Researcher: What surface does this minibinder cover on its target, the late competence development protein ComFB from Microcoleaceae?

The target sequence: MLPKLINLTLYLVIKEVDSVLEDCPKQAYQAAFSIQQWRHKLINCVLNQIPNYYTIIKDMKDLPEDPTILYRCPEEQSILKALIYKSMAEVLQQNSESISGDIVQEQSSNNY

The starting 85-residue binder: SEEEDEGNLTVRFKTKGRYVELKLKQVSEDDYEIRIRVSEDGEFDDDDVYIMRVRARPAPPVFKALKDKIEEGELSIDEVLEALN

Computed backbone of the complex, before any changes:
Amino acid sequence: MLPKLINLTLYLVIKEVDSVLEDCPKQAYQAAFSIQQWRHKLINCVLNQIPNYYTIIKDMKDLPEDPTILYRCPEEQSILKALIYKSMAEVLQQNSESISGDIVQEQSSNNY
Amino acid sequence: SEEEDEGNLTVRFKTKGRYVELKLKQVSEDDYEIRIRVSEDGEFDDDDVYIMRVRARPAPPVFKALKDKIEEGELSIDEVLEALN
Repeated sequence: MLPKLINLTLYLVIKEVDSVLEDCPKQAYQAAFSIQQWRHKLINCVLNQIPNYYTIIKDMKDLPEDPTILYRCPEEQSILKALIYKSMAEVLQQNSESISGDIVQEQSSNNY
Repeated sequence: SEEEDEGNLTVRFKTKGRYVELKLKQVSEDDYEIRIRVSEDGEFDDDDVYIMRVRARPAPPVFKALKDKIEEGELSIDEVLEALN
């Protein structure tokens, strides 16, 4: 099996964004970031604010389903979650008209 | 060609007509930097360096795997540098 070069930070951000959205009490955030365009923008916003770390693994199965073991300490996870919350607010604030329009469009389509 | 520096791993090799230097530096217990220089003529510019941050236990196998993939052409040096930009 040939080793694969993996961006660990991206893997963590994806997992934590999903976790934050599951627990988020604000339905506006859940509605906005359920749209893939805005979810990708959130992920990229977070990635651009932190150092990205890489690793090489022999098999994709070697990546843990629970990313908690990839943190050096619990504070790293808390800091990342806080950054995700902050970034969600920033993306919404800077793109409020486009996001609101996309949410309305999605809701209208789902009524059928 | 490969060579080891005092306390650091350094490799130099040629791939697709370009010269590449990779240096492994430990930053902390599990955190490393791989410093990457590329040259068209074999003379490396001290100011033109890219840094890949690596979290691994241990790092020397990750360093060798990266060197082998780039040298063999499985991983393009241009793609690596673009990812680090």

Modeller: It covers a patch of strands and loops. Binder strand 5 lies along the target, with Arg53 making a backbone-to-backbone hydrogen bond to target Tyr54 and resting against Pro51 and Tyr53. Nonpolar binder side chains meet target Leu5, Tyr54 and Ile56, while binder Asp30 and Asp31 form salt bridges with target Arg72. All structures and binding effects here are computed, and none has been tested experimentally.

Researcher: Call the best design so far the template, with each step a mutation made on it. What does V62T do in helix 1?

Modeller: It is predicted to impair binding. Binder Val62 rests against target Ile56, whereas the threonine variant has no reliable placement. Threonine is nearly the same shape, so the likely cost is a hydroxyl in a hydrophobic contact.

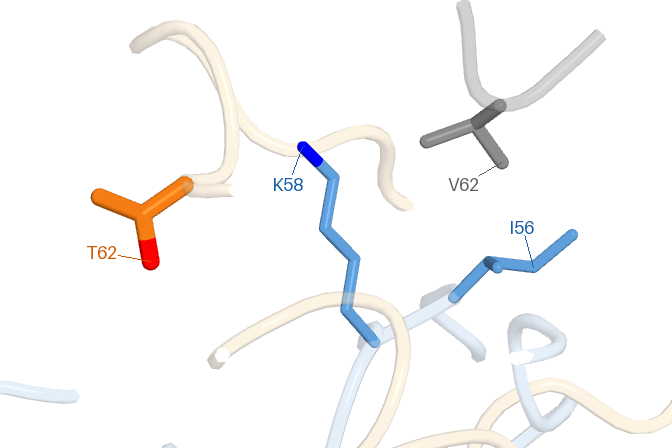
V62T is overlaid on the template's pose, with the old side chain gray, the new one orange, and target Ile56 and Lys58 blue. These views use one predicted model apiece and draw its polar contacts as dashes; the description keeps to bonds found in a majority of the models.

Researcher: And V11A, in strand 2?

Modeller: Predicted affinity is about the same, so valine stays. Neither side chain keeps a contact with the target, which may be why trimming it matters little.

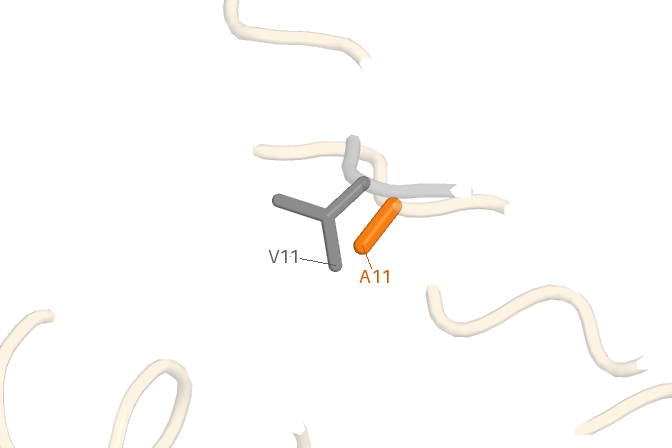
V11A is shown with no target residue near enough to draw.

Researcher: What about L66Y in helix 1?

Modeller: That gives a poorer predicted binder. Binder Leu66 also leans on target Ile56, and with tyrosine the pose becomes uncertain. A large, rigid ring may not fit where leucine does.

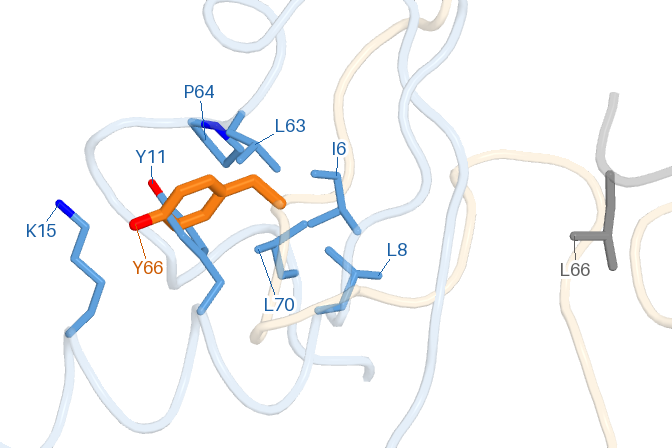
L66Y is overlaid on the template's pose, near target residues including Ile6, Leu8, Tyr11 and Leu70.

Researcher: How does V62E fare?

Modeller: It is expected to reduce affinity. The valine's contact with target Ile56 gives way to a complex that cannot be modelled with confidence. Burying a charge is costly, and together with threonine this suggests that the position needs a nonpolar side chain.

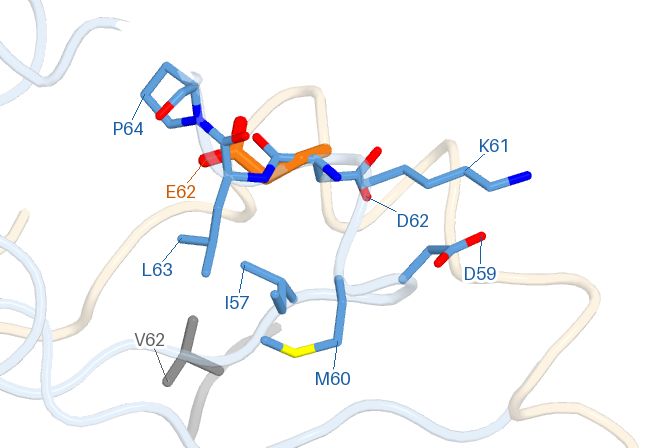
V62E is superimposed on the template's pose, near target Ile57 and the stretch from Asp59 to Pro64.

Researcher: What happens with L84F, in helix 2?

Modeller: Predicted affinity decreases. Binder Leu84 sits against target Tyr54, but the phenylalanine variant finds no convincing fit. Both residues are hydrophobic, so size or shape is the probable difficulty.

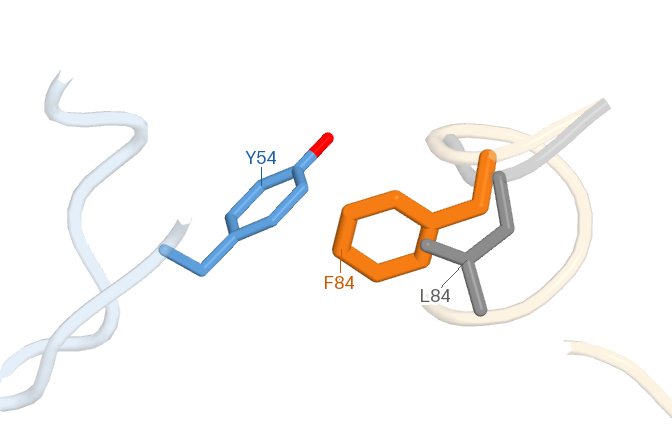
L84F is laid onto the template's pose beside target Tyr54.

Researcher: And R55N, in strand 5?

Modeller: This mutation is predicted to impair binding. Binder Arg55 lies against target Tyr53 and Arg72 and forms a salt bridge with target Glu76, although its positive charge is close to that of Arg72. With asparagine, no dependable pose emerges. The short side chain may be unable to replace arginine's contacts.

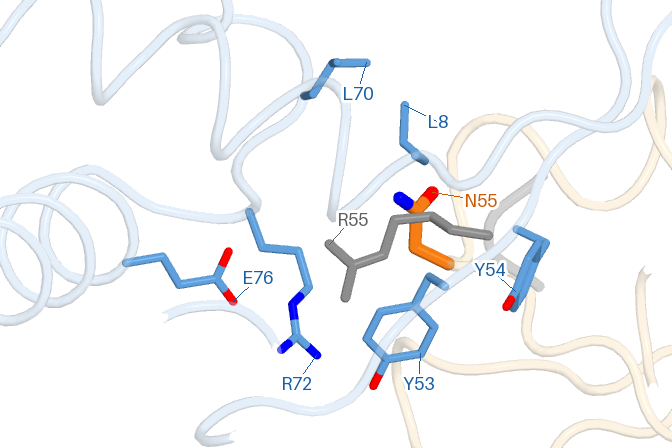
R55N is shown among target residues including Tyr53, Arg72 and Glu76.

Researcher: How does R55Q compare with the template?

Modeller: Predicted binding is essentially unchanged, and arginine stays. Glutamine gives up the contacts with target Arg72 and Glu76, but still meets Tyr53 and hydrogen bonds to the backbone of target Leu70. Elsewhere, binder Asp31 gains a hydrogen bond to target Tyr53, binder Glu74 reaches target Pro3, and binder Ala65 leaves target Ile56. The Glu76 salt bridge thus seems dispensable, and glutamine's extra reach may be what separates it from asparagine.

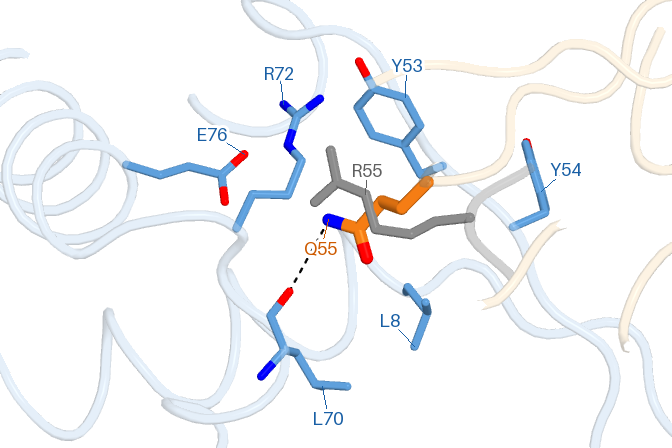
R55Q appears with target residues including Tyr53, Leu70 and Arg72.

Researcher: What does M52A do on the same strand?

Modeller: It makes a poorer predicted binder. Binder Met52 spans target Leu5 and Tyr54, and the alanine variant cannot be placed reliably. A lone methyl group probably leaves that hydrophobic space unfilled.

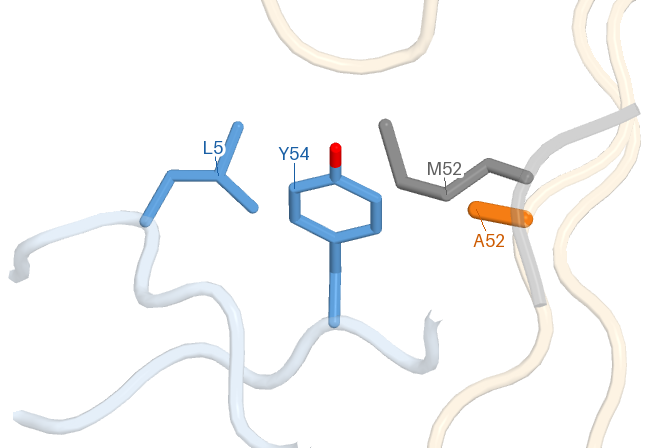
M52A is shown beside target Leu5 and Tyr54.

Researcher: What about P58T, in helix 1?

Modeller: It is predicted to improve binding, and this variant becomes the template. Neither residue has a lasting target contact, but binder Asp31 gains a hydrogen bond to target Tyr53, and binder Glu74 meets target Pro3. Those contacts also appear with R55Q, without benefit, so they do not fully explain the result. Replacing proline may let the backbone settle differently.

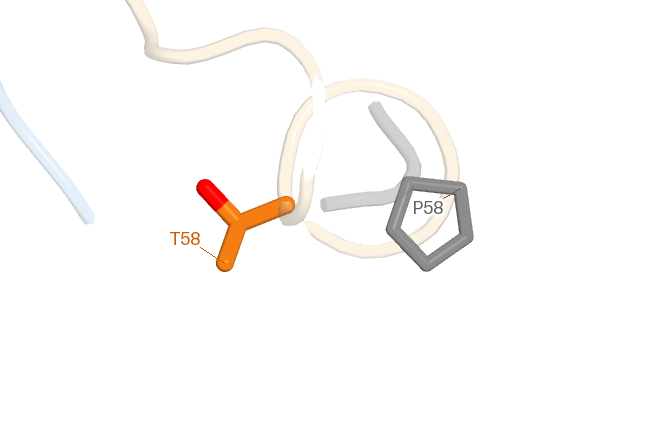
P58T is shown with the old binder laid onto the new pose and no target residue close enough to draw.

Researcher: And M52I?

Modeller: Predicted affinity decreases sharply. Methionine's packing against target Leu5 and Tyr54 gives way to an uncertain pose. Isoleucine is hydrophobic too, but branches near the backbone. Taken with alanine, this suggests a need for methionine's length and flexibility.

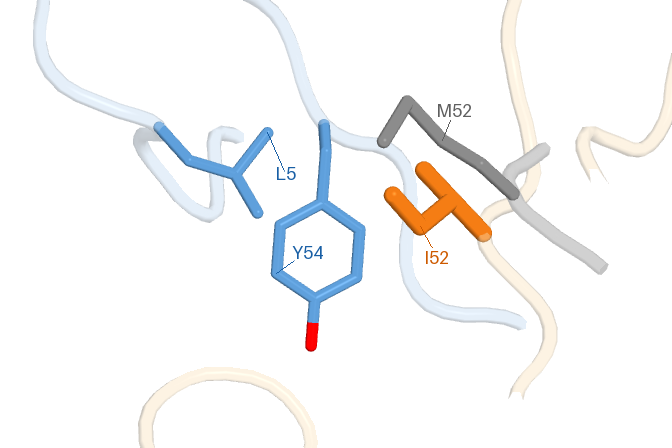
M52I appears next to target Leu5 and Tyr54.

Researcher: What is the effect of A83Y, in helix 2?

Modeller: It is expected to reduce affinity. In the template, the backbone of binder Ala83 hydrogen bonds to target Tyr54. Tyrosine instead presses against target Leu5, Asn7 and Tyr54 and hydrogen bonds to the Asn7 backbone, while binder Glu74 loses target Pro3. The ring may gain its local contacts at the expense of the wider fit.

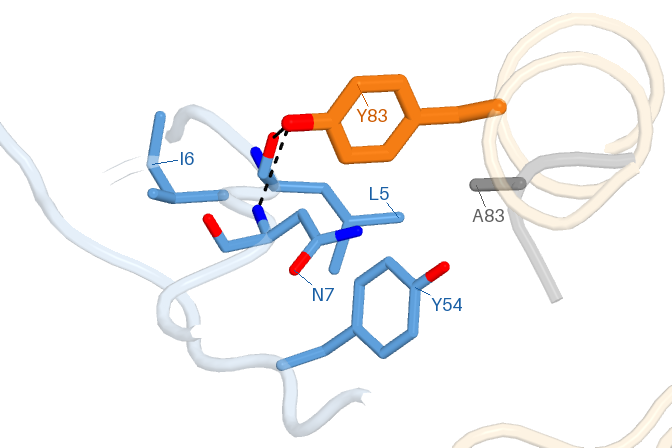
A83Y is shown with target Leu5, Ile6, Asn7 and Tyr54.

Researcher: How about the loop mutation E74Q?

Modeller: Predicted affinity holds level, so glutamate stays. Binder Glu74 touches target Pro3, and glutamine touches both Leu2 and Pro3. Neither the charge nor the added contact seems to count for much.

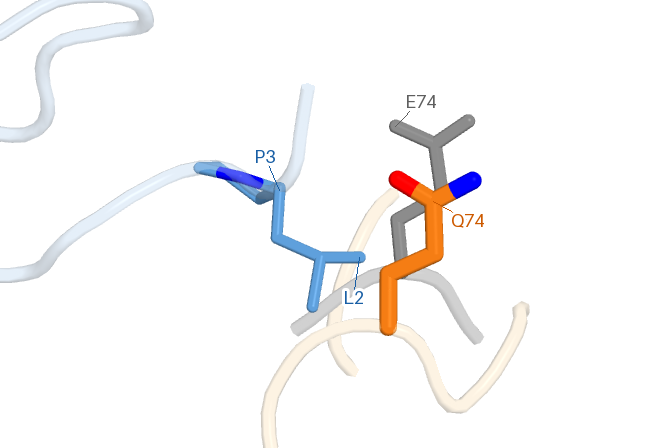
E74Q is shown beside target Leu2 and Pro3.

Researcher: What does L84A do?

Modeller: The result is a far poorer predicted binder. Without leucine against target Tyr54, there is no trustworthy pose. Since phenylalanine also does poorly, the position seems to need a medium-sized aliphatic side chain, perhaps to support the binder's own fold as well.

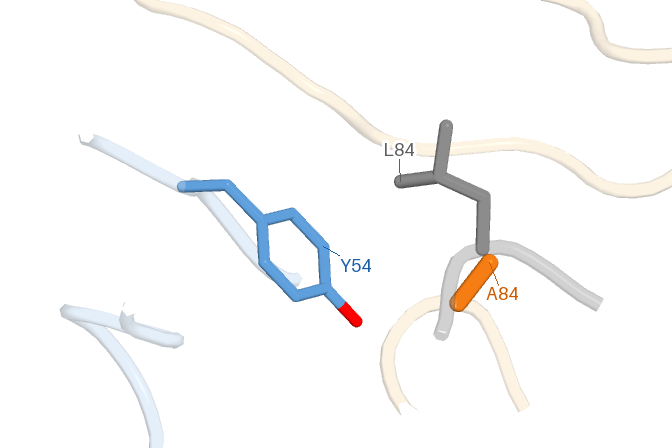
L84A appears beside target Tyr54.

Researcher: And K69G, in helix 1?

Modeller: This step is expected to enhance affinity greatly, and it joins P58T in the template. Binder Lys69 rests on target Pro3, which glycine only grazes. Binder Leu75 now reaches Pro3, binder Glu74 adds target Leu2, and binder Arg55 hydrogen bonds to target Tyr53. Removing the long side chain, or freeing the backbone, may let the following loop close onto the target's N-terminal segment.

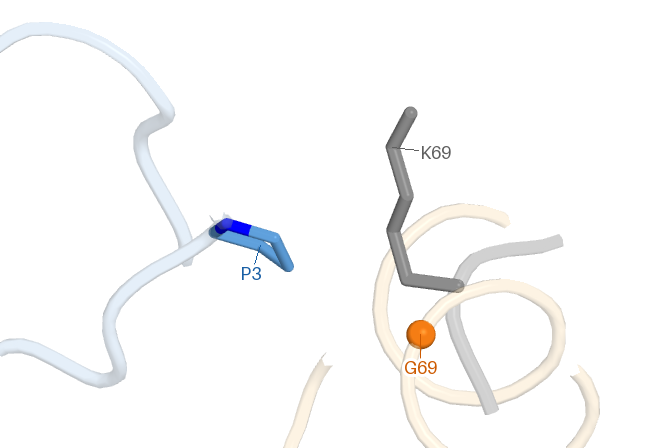
K69G is shown next to target Pro3.

Researcher: What about D30Y, in the loop before strand 4?

Modeller: There is no appreciable change in predicted binding, and aspartate stays. Its salt bridge with target Arg72 is exchanged for tyrosine packing against the same residue, while binder Arg55 loses its hydrogen bond to target Tyr53. The gain and losses may roughly cancel.

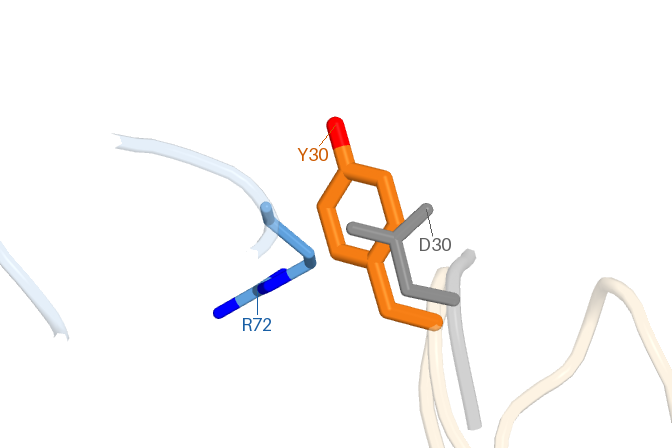
D30Y is shown beside target Arg72.

Researcher: What does E74Q do on the current template?

Modeller: Again, predicted affinity is about the same, and the mutation is not kept. Either side chain lies against target Leu2 and Pro3, though with glutamine binder Arg55 loses its hydrogen bond to target Tyr53. These nonpolar partners probably use the carbon chain that glutamate and glutamine share.

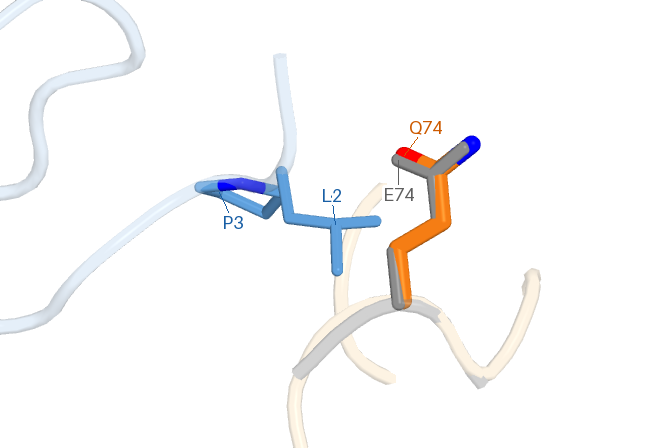
E74Q appears with target Leu2 and Pro3.

Researcher: And L75M, next door?

Modeller: It is an equivalent predicted binder, so leucine remains. Methionine keeps leucine's contact with target Pro3 and extends to Ile56, but binder Val80 parts from target Leu5. This looks like one hydrophobic contact traded for another.

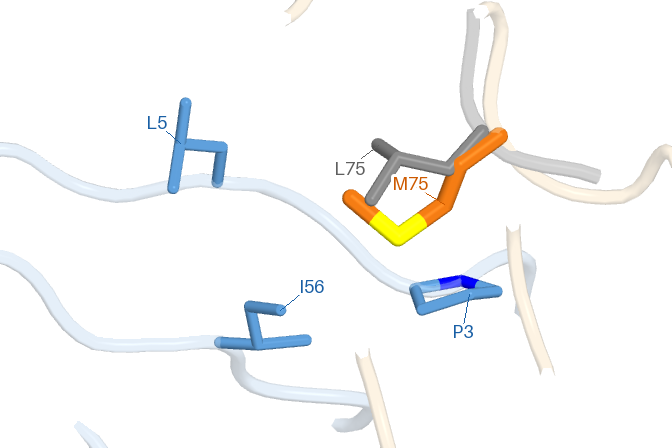
L75M is shown with target Pro3, Leu5 and Ile56.

Researcher: How does D30S fare?

Modeller: Expected affinity hardly moves, and the template stands. In place of aspartate's salt bridge, serine touches and hydrogen bonds to target Arg72. Binder Asp31 picks up a salt bridge to Arg72 that the current template lacks, while binder Arg55 loses its hydrogen bond to target Tyr53. The neighboring aspartate may cover for the missing charge.

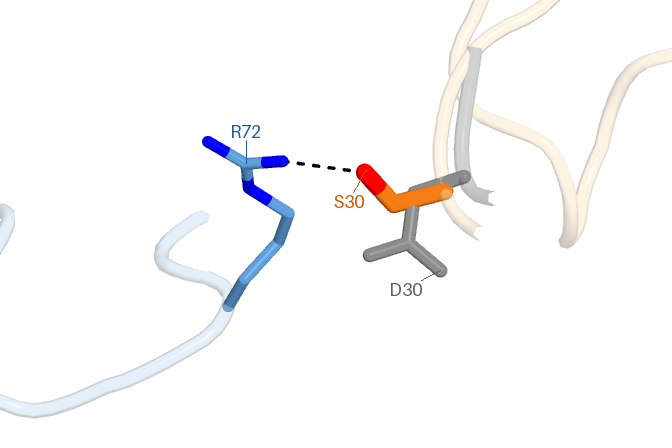
D30S appears beside target Arg72.

Researcher: What happens with R55Y?

Modeller: Predicted affinity increases, and the mutation is carried forward. In the template, binder Arg55 hydrogen bonds to target Tyr53 and lies against both it and the like-charged Arg72. Tyrosine gives up that hydrogen bond but nestles among target Leu8, Tyr53 and Leu70, and binder Asp31 regains its salt bridge with Arg72. Glutamine also removed the repulsion, on an earlier template, without a gain, so the ring's hydrophobic packing is the likelier explanation.

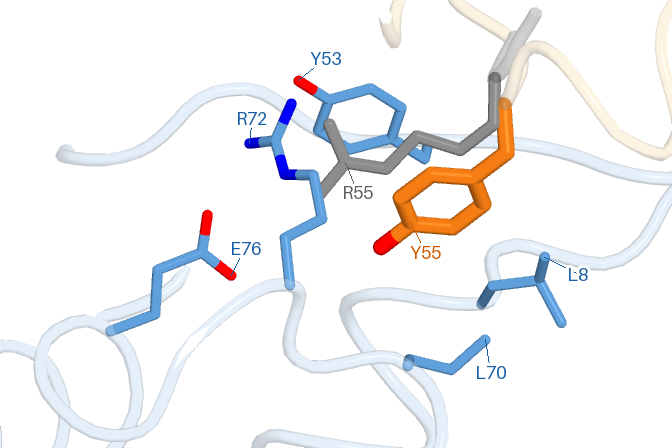
R55Y is shown with target Leu8, Tyr53, Leu70, Arg72 and Glu76.

Researcher: Which design is best overall?

Modeller: The one carrying P58T, K69G and R55Y. It is a far better predicted binder than the start, and its interface is modelled with confidence.

Its sequence: SEEEDEGNLTVRFKTKGRYVELKLKQVSEDDYEIRIRVSEDGEFDDDDVYIMRVYARTAPPVFKALKDGIEEGELSIDEVLEALN

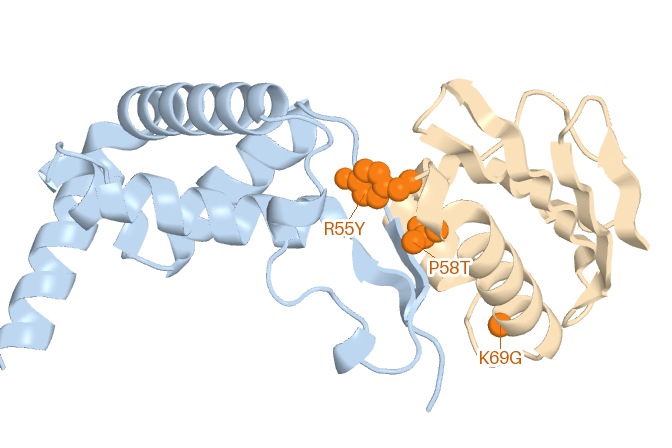
The whole final complex is shown with the target pale blue, the binder pale orange, and side chains that differ from the start as orange spheres.

Researcher: So what does this target want from a binder?

Modeller: The predictions favor a backbone pairing between binder Arg53 and target Tyr54, surrounded by closely fitted nonpolar side chains. On the binder, that means flexible Met52 against target Leu5 and Tyr54, medium-sized Leu84 against Tyr54, and Val62, Ala65 and Leu66 around target Ile56. Binder position 83 does better as alanine, with its backbone bonded to Tyr54.

They also favor an aromatic ring at binder position 55, reaching target Leu8, Tyr53 and Leu70, with binder Asp31 engaging target Tyr53 and Arg72. Binder Thr58 and Gly69 appear to help indirectly, the glycine probably by letting binder Glu74 and Leu75 cover the target's N-terminal segment. Binder positions 11, 30, 74 and 75 tolerate the substitutions tried.

The changes predicted to weaken binding are polarity or charge at binder position 62, aromatic bulk at 66, 83 or 84, alanine at 52 or 84, branched isoleucine at 52, and short asparagine at 55. At the hydrophobic contacts, the predictions favor matching the shape as well as the chemistry.